# Reading an antibody interface with a RelE/ParE family toxin

The starting design is an antibody Fv that sits on a loop-rich, largely acidic face of its target, a type II toxin-antitoxin system RelE/ParE family toxin from Actinomycetes.

Target sequence: MSYKFTLALSALAGMQGLPGDALSALAARVADLTEEPWDAELIRPDRRDLRQTTFGGYGVVHFVVDDEAEAITITKVLWAG

Starting design: VH: QVQLQQPGAELVQPGTSVRLSCKASGYNFTRSPLHWVKQRPGQGLEWIGEIYPISDKTNYNEKFKTKATLTVDKSSSTAYMQLSSLTSEDSAVYYCTRMTQGRHPKSYWGQGTLVTVSA VL: DIQMTQSPASLSASVGETVTITCRASGNIDNWLAWYQQKQGKSPQLLVYNAKNLADGVPSRFSGSESGTQYSLKINSLQPEDFGSYYCQHLYTSPYTFGSGTKLELK

The predicted pose of the binder on its target:
């Protein structure tokens, strides 16, 4: 069962100006996250729901998992490339 | 079908190193962390560490931080653990395992590799 | 690091009895606790996740519970196939330590 996802305003802001390859990699990684969001690493050890992972070699995405709603919220998108 | 394939046994000399392999199939290896666990004969399970193949990030149990080195080869979907400076204390079965969390966690274990350290 | 203190180390019981195995965490693990069964010569198998939820295919005679930092696995009406070793593991923060194990032997 796939989790639903949404993009917070902070994530949309981080997506501005990304190259097409970065946006494609982000979309692919988000699709993977909706299948197994708990596979991503913790941002900090005391918050099980705050997760991060990488995309496209130069990108990092932060998200929050809501297990009851079976939803993730993308909160931050960073690109260093 | 998720599978984690490990060689059955390794016989090694004290003071040497060994690299154990864990070949994954049936799931997206790159996107899921993999864990390693030690079990000495007749004894309990010890968590060694984990690796995130997508980033190569590792987390180790401090007890094993100088003993074990975790790596991956994404192109062959294979995880590796190198054990260094082997002693008799390193004789054990070593498992690789995929542990997930959330509302419907999955638990997949390799069959384990028996490492025997003897002169 | 969070340590898991598991008891008893071994336990003998007859078919039909009810047994309880416990693990105490040295700090808060917020019910991020798994129980495993290991038969001799085999890999561990997940029984319970998140302290209370049965894994797929696990008989309902198994149950998990918690009180504070103490977690329990209960096996009602013990069956011959239930003998083996049992381990808890927390999955709260690295390192994800295991309890020392309980060997369950049938009389």
């Amino acid at each position: 069962m796939s989790y639903k996802f949404t993009l917070a305003l902070s994530a949309l802001a981080g997506m501005q100006g990304l190259p097409g390859d970065a946006l494609s990699a982000l979309a692919a990684r988000v699709a993977d996250l909706t299948e197994e969001p708990w596979d991503a690493e913790l941002i900090r050890p005391d918050r099980r729901d705050l997760r991060q992972t990488t995309f496209g070699g130069y990108g990092v995405v932060h998200f929050v998992v809501d297990d009851e709603a079976e939803a993730i919220t993308i909160t931050k998108v960073l690109w260093a490339g | 079908q998720v599978q984690l394939q490990q060689p059955g046994a390794e016989l090694v000399q004290p003071g040497t190193s060994v690299r154990l392999s864990c070949k994954a199939s049936g799931y997206n290896f790159t996107r899921s962390p993999l864990h390693w666990v030690k079990q000495r004969p007749g004894q309990g399970l010890e968590w060694i560490g984990e690796i995130y193949p997508i980033s190569d990030k590792t987390n180790y149990n401090e007890k094993f931080k100088t003993k074990a080195t975790l790596t991956v080869d994404k192109s062959s979907s294979t995880a590796y653990m190198q054990l260094s400076s082997l002693t008799s204390e390193d004789s054990a079965v070593y498992y690789c395992t995929r542990m997930t969390q959330g509302r419907h966690p999955k638990s997949y274990w390799g069959q384990g590799t028996l490492v025997t350290v003897s002169a | 690091d969070i340590q898991m203190t598991q008891s008893p180390a071994s336990l003998s019981a007859s078919v039909g009895e009810t047994v309880t195995i416990t693990c105490r965490a040295s700090g808060n693990i917020d019910n991020w606790l798994a129980w495993y069964q290991q038969k001799q010569g085999k890999s561990p198998q997940l029984l319970v996740y998140n302290a209370k939820n049965l894994a797929d295919g696990v008989p309902s005679r198994f149950s998990g519970s918690e009180s504070g930092t103490q977690y329990s696995l209960k096996i009602n009406s013990l069956q011959p196939e239930d003998f083996g070793s049992y381990y808890c593991q927390h999955l709260y923060t690295s390192p994800y330590t295991f309890g020392s194990g309980t060997k369950l032997e049938l009389k």

Residues are numbered sequentially along each chain, not by an antibody scheme. Every structure and binding change here is calculated by a model, not measured.

Heavy-chain S32, P33 and R98 gather around target D39, while heavy-chain R31, Y52 and R103 reach target D32, E41 and E70, respectively. Target R48 meets both chains, through heavy-chain Q101 and light-chain W32 and N50.

Each mutant is made from, and compared with, the best design so far, called the template.

## 1. Light-chain T93L

T93 in CDR-L3 only grazes target P45. What does leucine do here?

Prediction: Computed binding goes up, and this mutant becomes the template. L93 rests against target L42, D46 and R48, probably covering surface that threonine cannot reach. Elsewhere, heavy-chain S55 gains a hydrogen bond to target E41, while heavy-chain R103 loses some contact with target D67.

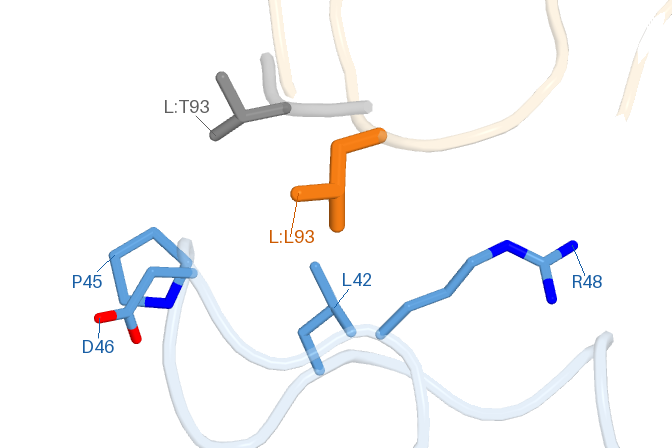
Light-chain T93L, with the old side chain gray, the new one orange, and target L42, P45, D46 and R48 blue. Each close-up shows one of several predicted models, with close polar atoms joined by dashes; only those that persist from model to model count as bonds in the text.

## 2. Heavy-chain G102A and light-chain Y92I

Heavy-chain G102 brushes target Y3, W38 and D67. Light-chain Y92 lies against target R48 and hydrogen-bonds to it through the backbone. How do alanine and isoleucine fare?

Prediction: Computed binding goes down sharply, with no reliable pose, so the template stays. CDR-H3 may need glycine's flexibility, or CDR-L3 may need the ring; the pair cannot tell us which.

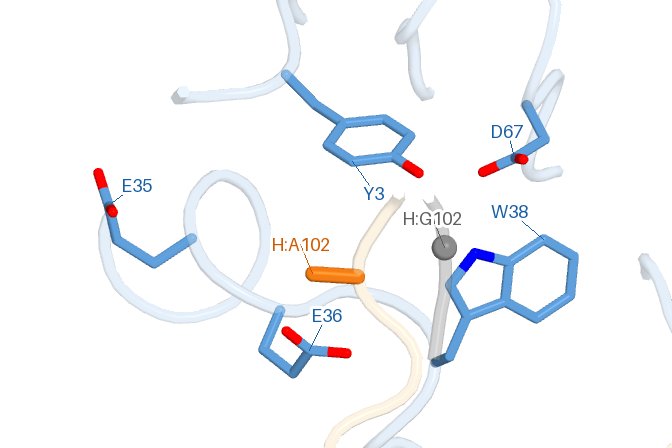
Heavy-chain G102A, overlaid on the template's pose, near target Y3, W38 and D67.

## 3. Light-chain Y92R

Y92 offers both packing and a backbone hydrogen bond to target R48. What happens with arginine in its place?

Prediction: The edit is predicted to diminish binding and is dropped. R92 hydrogen-bonds to the backbone of target P45 but leaves R48, which also loses its bond to light-chain L91. A neutral ring is plausibly a better neighbor for that arginine than another positive charge.

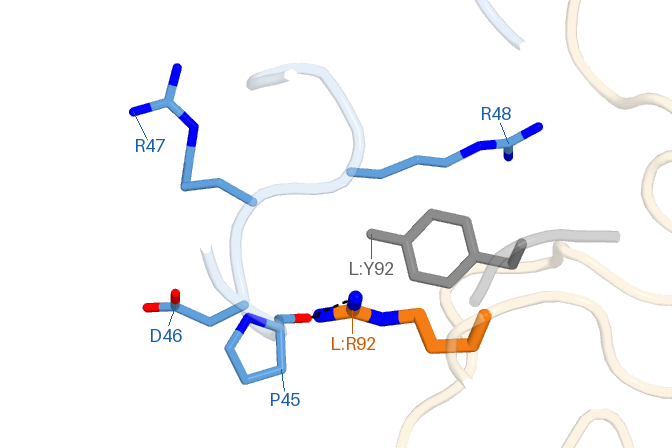
Light-chain Y92R beside target P45, D46, R47 and R48.

## 4. Heavy-chain Q101E

Q101 in CDR-H3 leans on target W38 and hydrogen-bonds to target R48. What follows when its amide becomes a carboxylate?

Prediction: Computed binding goes far down, no dependable pose emerges, and the template stands. Although glutamate could pair with arginine, stripping water from a charge beside target W38 may cost too much.

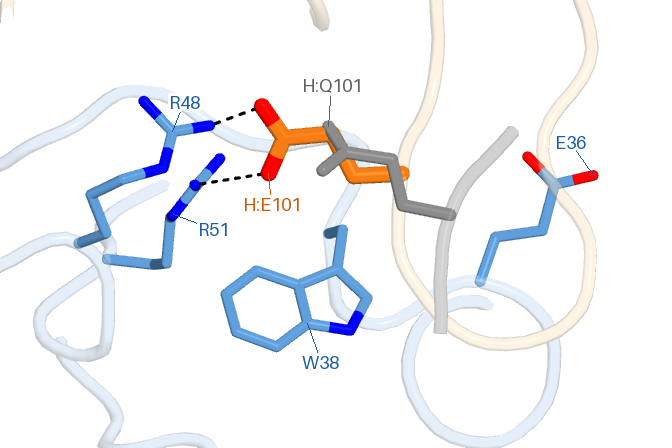
Heavy-chain Q101E among target E36, W38, R48 and R51.

## 5. Heavy-chain R31D and S55L

R31 in CDR-H1 forms a salt bridge with target D32 but sits against the like-charged target R29. S55 in CDR-H2 hydrogen-bonds to target E41. What do a charge reversal and a leucine bring?

Prediction: Together they are predicted to diminish binding greatly, and neither is kept. The model cannot place the antibody with confidence. Aspartate might repel target D32, and leucine lacks serine's hydroxyl, so either could contribute.

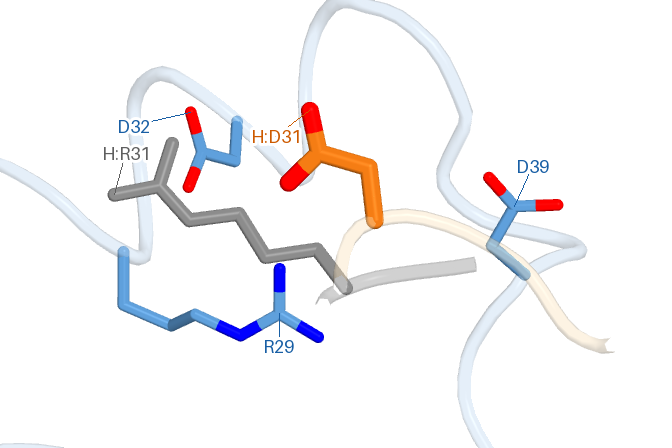
Heavy-chain R31D, overlaid on the template's pose, with target R29, D32 and D39.

## 6. Heavy-chain Y52E

Y52 in CDR-H2 lies across target A40 and E41. How does glutamate compare?

Prediction: Computed binding goes down steeply and the pose is uncertain, so tyrosine stays. The edit removes a broad ring and puts negative charge near target E41, both likely costs.

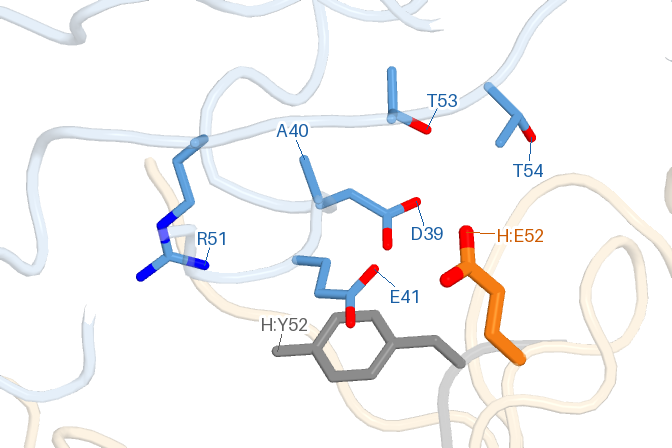
Heavy-chain Y52E near target D39, A40, E41 and R51.

## 7. Heavy-chain R31N

R31 touches both target R29 and D32, a positive and a negative residue. What does a neutral amide do between them?

Prediction: Asparagine is predicted to boost binding and enters the template. N31 still contacts target R29 and hydrogen-bonds to D32, which also gains a bond from heavy-chain N28. Relief from repulsion seems to outweigh the lost salt bridge.

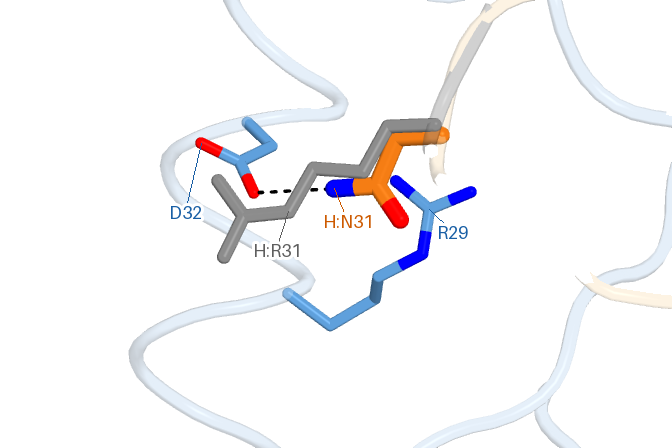
Heavy-chain R31N beside target R29 and D32.

## 8. Heavy-chain Y52V

Y52 still covers target A40 and E41. What if the replacement is small, uncharged valine?

Prediction: Computed binding goes down heavily, without a trustworthy pose, and the edit is discarded. Since valine and glutamate both fare poorly, losing tyrosine is a likelier common cause than charge.

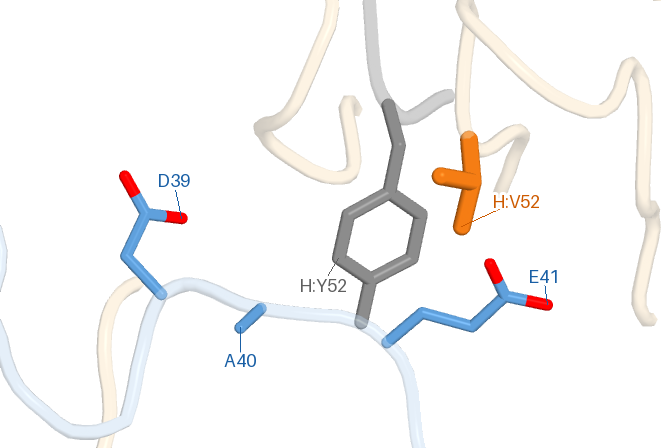
Heavy-chain Y52V with target D39, A40 and E41.

## 9. Heavy-chain S55T and light-chain Y92R

Heavy-chain S55 hydrogen-bonds to target E41, and light-chain Y92 holds target R48. Where does this combination land?

Prediction: Computed binding goes down, leaving the template unchanged. T55 preserves the hydrogen bond, while R92 gives up target R48 and merely skims D46. Y92R is the likelier cause, given its effect alone in mutant 3.

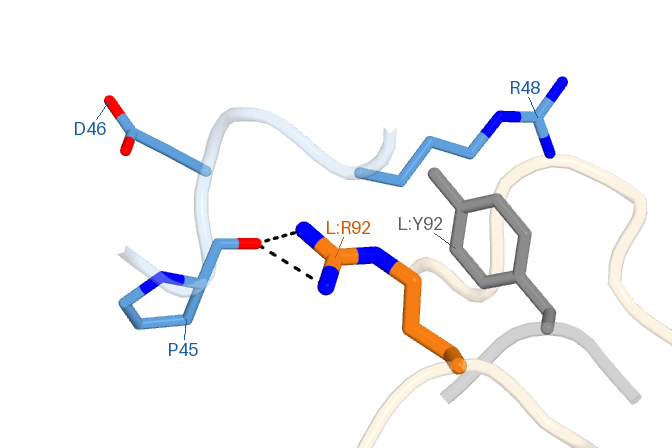
Light-chain Y92R near target P45, D46 and R48.

## 10. Heavy-chain S32H and R103Y

S32 in CDR-H1 hydrogen-bonds to target D39. R103 in CDR-H3 touches target Y3, bonds to the D67 backbone and forms a salt bridge with E70. How do rings behave at these positions?

Prediction: The pair is predicted to diminish binding severely and is set aside, with no convincing pose. Histidine may crowd target D39, and tyrosine cannot supply the salt bridge, but their effects are not separated.

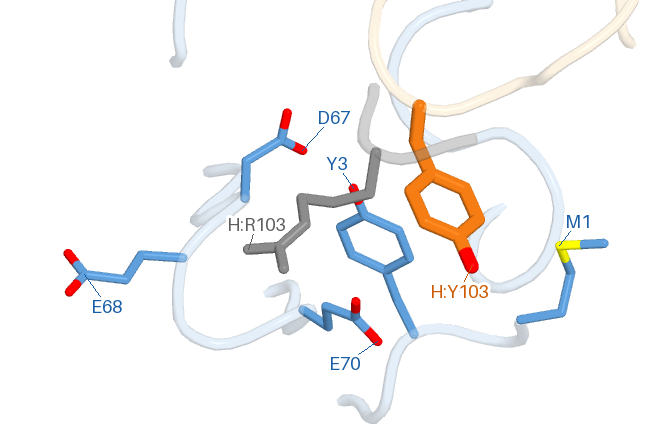
Heavy-chain R103Y, overlaid on the template's pose, near target Y3, D67 and E70.

## 11. Heavy-chain T100I

T100 in CDR-H3 rests on target E36. What changes with a larger, nonpolar side chain?

Prediction: Computed binding goes down a long way, so threonine remains. I100 contacts target D39 instead, and heavy-chain N28, Q101 and H104 lose contacts with target D32, W38 and M1, respectively. Hydrophobic bulk among these acids may shift the antibody's seating.

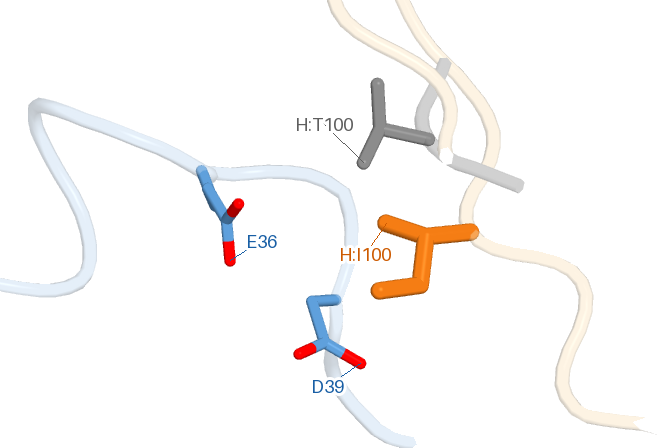
Heavy-chain T100I with target E36 and D39.

## 12. Heavy-chain T58I and light-chain W32E

Heavy-chain T58 in CDR-H2 has no lasting target contact. Light-chain W32 in CDR-L1 lies against target W38 and R48. What comes of changing both?

Prediction: Computed binding goes up, and both edits join the template. E32 stays against target R48 and adds a salt bridge to it, despite the nearby negative target D67. Light-chain L93 picks up packing with target L42, while I58 makes no consistent contact. The salt bridge is a plausible explanation, though neither edit is tested alone.

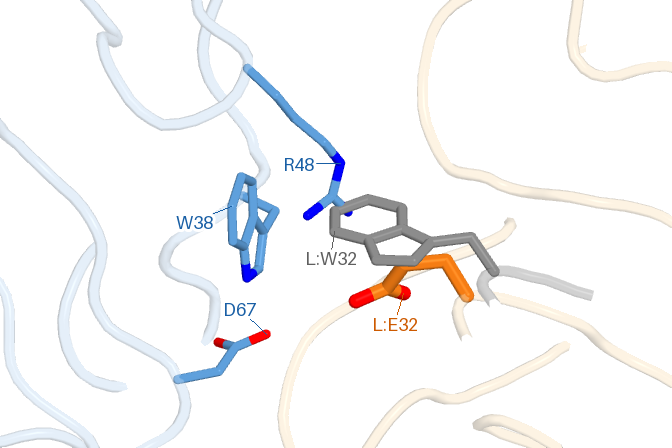
Light-chain W32E among target W38, R48 and D67.

## 13. Heavy-chain N28Q and S55D

N28 in CDR-H1 now only brushes target D32, while S55 hydrogen-bonds to target E41. What do a longer amide and an acid do?

Prediction: They are predicted to diminish binding strongly, leaving no settled pose, and the template holds. Repulsion between D55 and target E41 is a reasonable suspect, but N28Q may also matter.

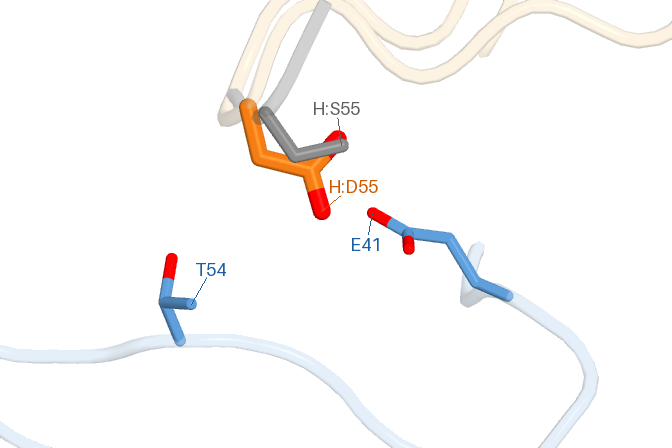
Heavy-chain S55D, overlaid on the template's pose, beside target E41 and T54.

## 14. Heavy-chain N31I

N31 touches target R29 and hydrogen-bonds to D32. How does similarly sized isoleucine compare?

Prediction: Computed binding goes down, and asparagine is retained. I31 touches both target residues but loses the hydrogen bond, suggesting that this position benefits from polarity as well as neutrality.

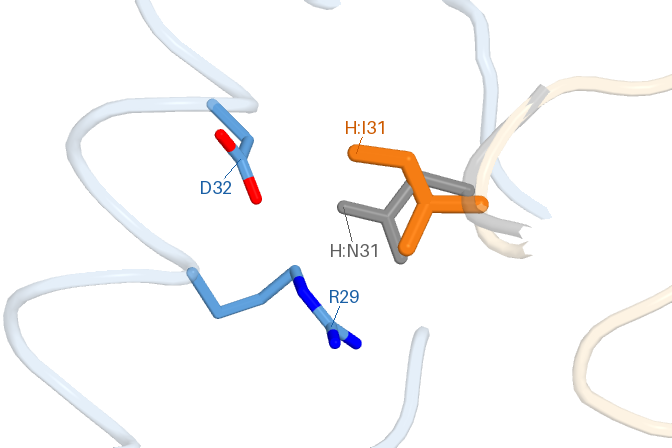
Heavy-chain N31I with target R29 and D32.

## 15. Heavy-chain I54F and Q101H

I54 in CDR-H2 lightly touches target R29, E41, T53 and T54. Q101 engages target W38 and R48. What results from two aromatic replacements?

Prediction: Computed binding goes down sharply, and neither edit carries forward. F54 presses on target T54 and V60, while H101 keeps target W38 but loses the bond to R48. Heavy-chain N31 switches from target D32 to T53 and T54, and contacts with target D39 and A40 are lost. The antibody appears to shift, through either edit or both.

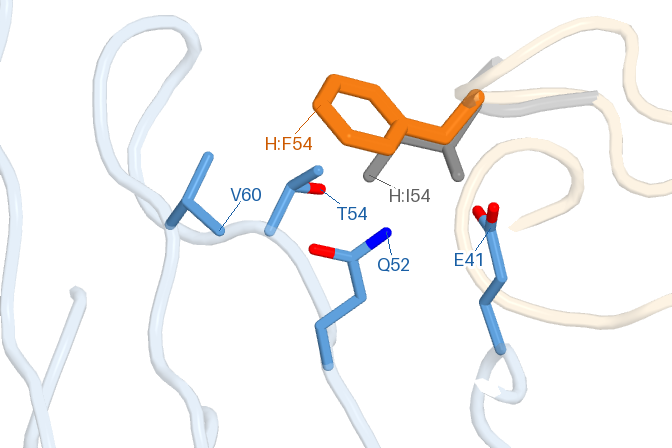
Heavy-chain I54F, with the template overlaid on the mutant's pose, near target E41, Q52, T54 and V60.

## 16. Light-chain S94P

S94 in CDR-L3 makes no sustained contact with the target. What does proline do there?

Prediction: Proline is predicted to boost binding and is kept. P94 settles against target L42, and light-chain L93 gains contact with target D46, although light-chain L91 loses its backbone bond to target R48. The ring probably adds nonpolar packing and may steady the loop.

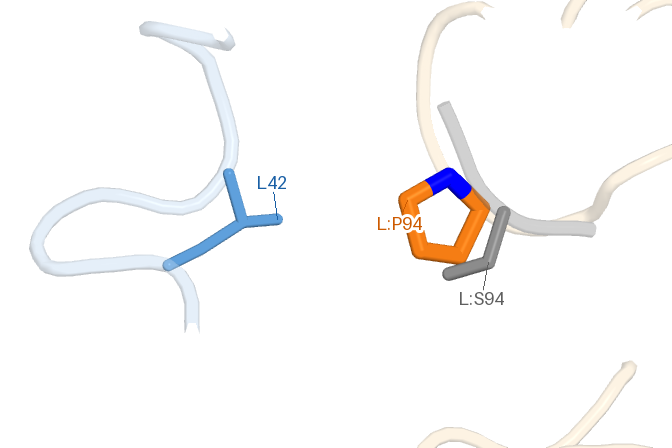
Light-chain S94P beside target L42.

## What this target wants

Mutant 16 is the best design overall, with computed binding far above the start and a confidently predicted interface. It carries heavy-chain R31N and T58I and light-chain W32E, T93L and S94P.

Final design: VH: QVQLQQPGAELVQPGTSVRLSCKASGYNFTNSPLHWVKQRPGQGLEWIGEIYPISDKINYNEKFKTKATLTVDKSSSTAYMQLSSLTSEDSAVYYCTRMTQGRHPKSYWGQGTLVTVSA VL: DIQMTQSPASLSASVGETVTITCRASGNIDNELAWYQQKQGKSPQLLVYNAKNLADGVPSRFSGSESGTQYSLKINSLQPEDFGSYYCQHLYLPPYTFGSGTKLELK

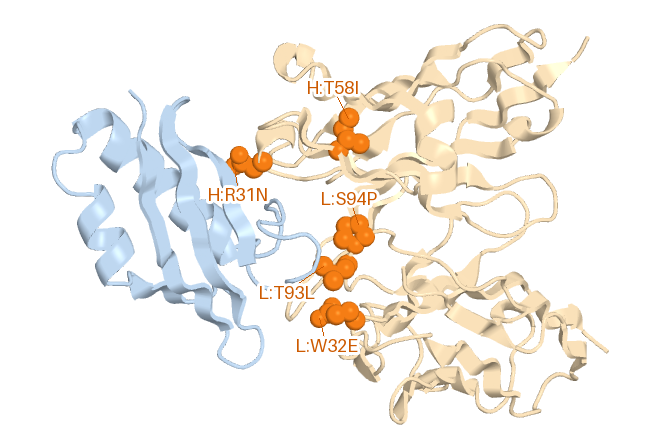
The final complex, with the target pale blue, the binder pale orange, and side chains that differ from the start as orange spheres.

On the heavy chain, the predictions favor polar or positive partners for the target's acids: neutral N31 for target D32, S32 and R98 for target D39, a hydroxyl at position 55 for target E41, and R103 for target E70. They also favor keeping heavy-chain Y52 across target A40 and E41, small polar T100 by target E36, and the Q101 amide at target W38 and R48.

On the light chain, they favor Y92 against target R48 and nonpolar L93 and P94 over target L42. Acidic light-chain E32 appears to suit target R48, though it is only tested alongside heavy-chain T58I.

The predictions argue against removing the ring at heavy-chain 52, placing isoleucine at heavy-chain 31 or 100, and putting an acid at heavy-chain 101 or arginine at light-chain 92. Paired edits also suggest, less firmly, avoiding acids that directly face target D32 or E41.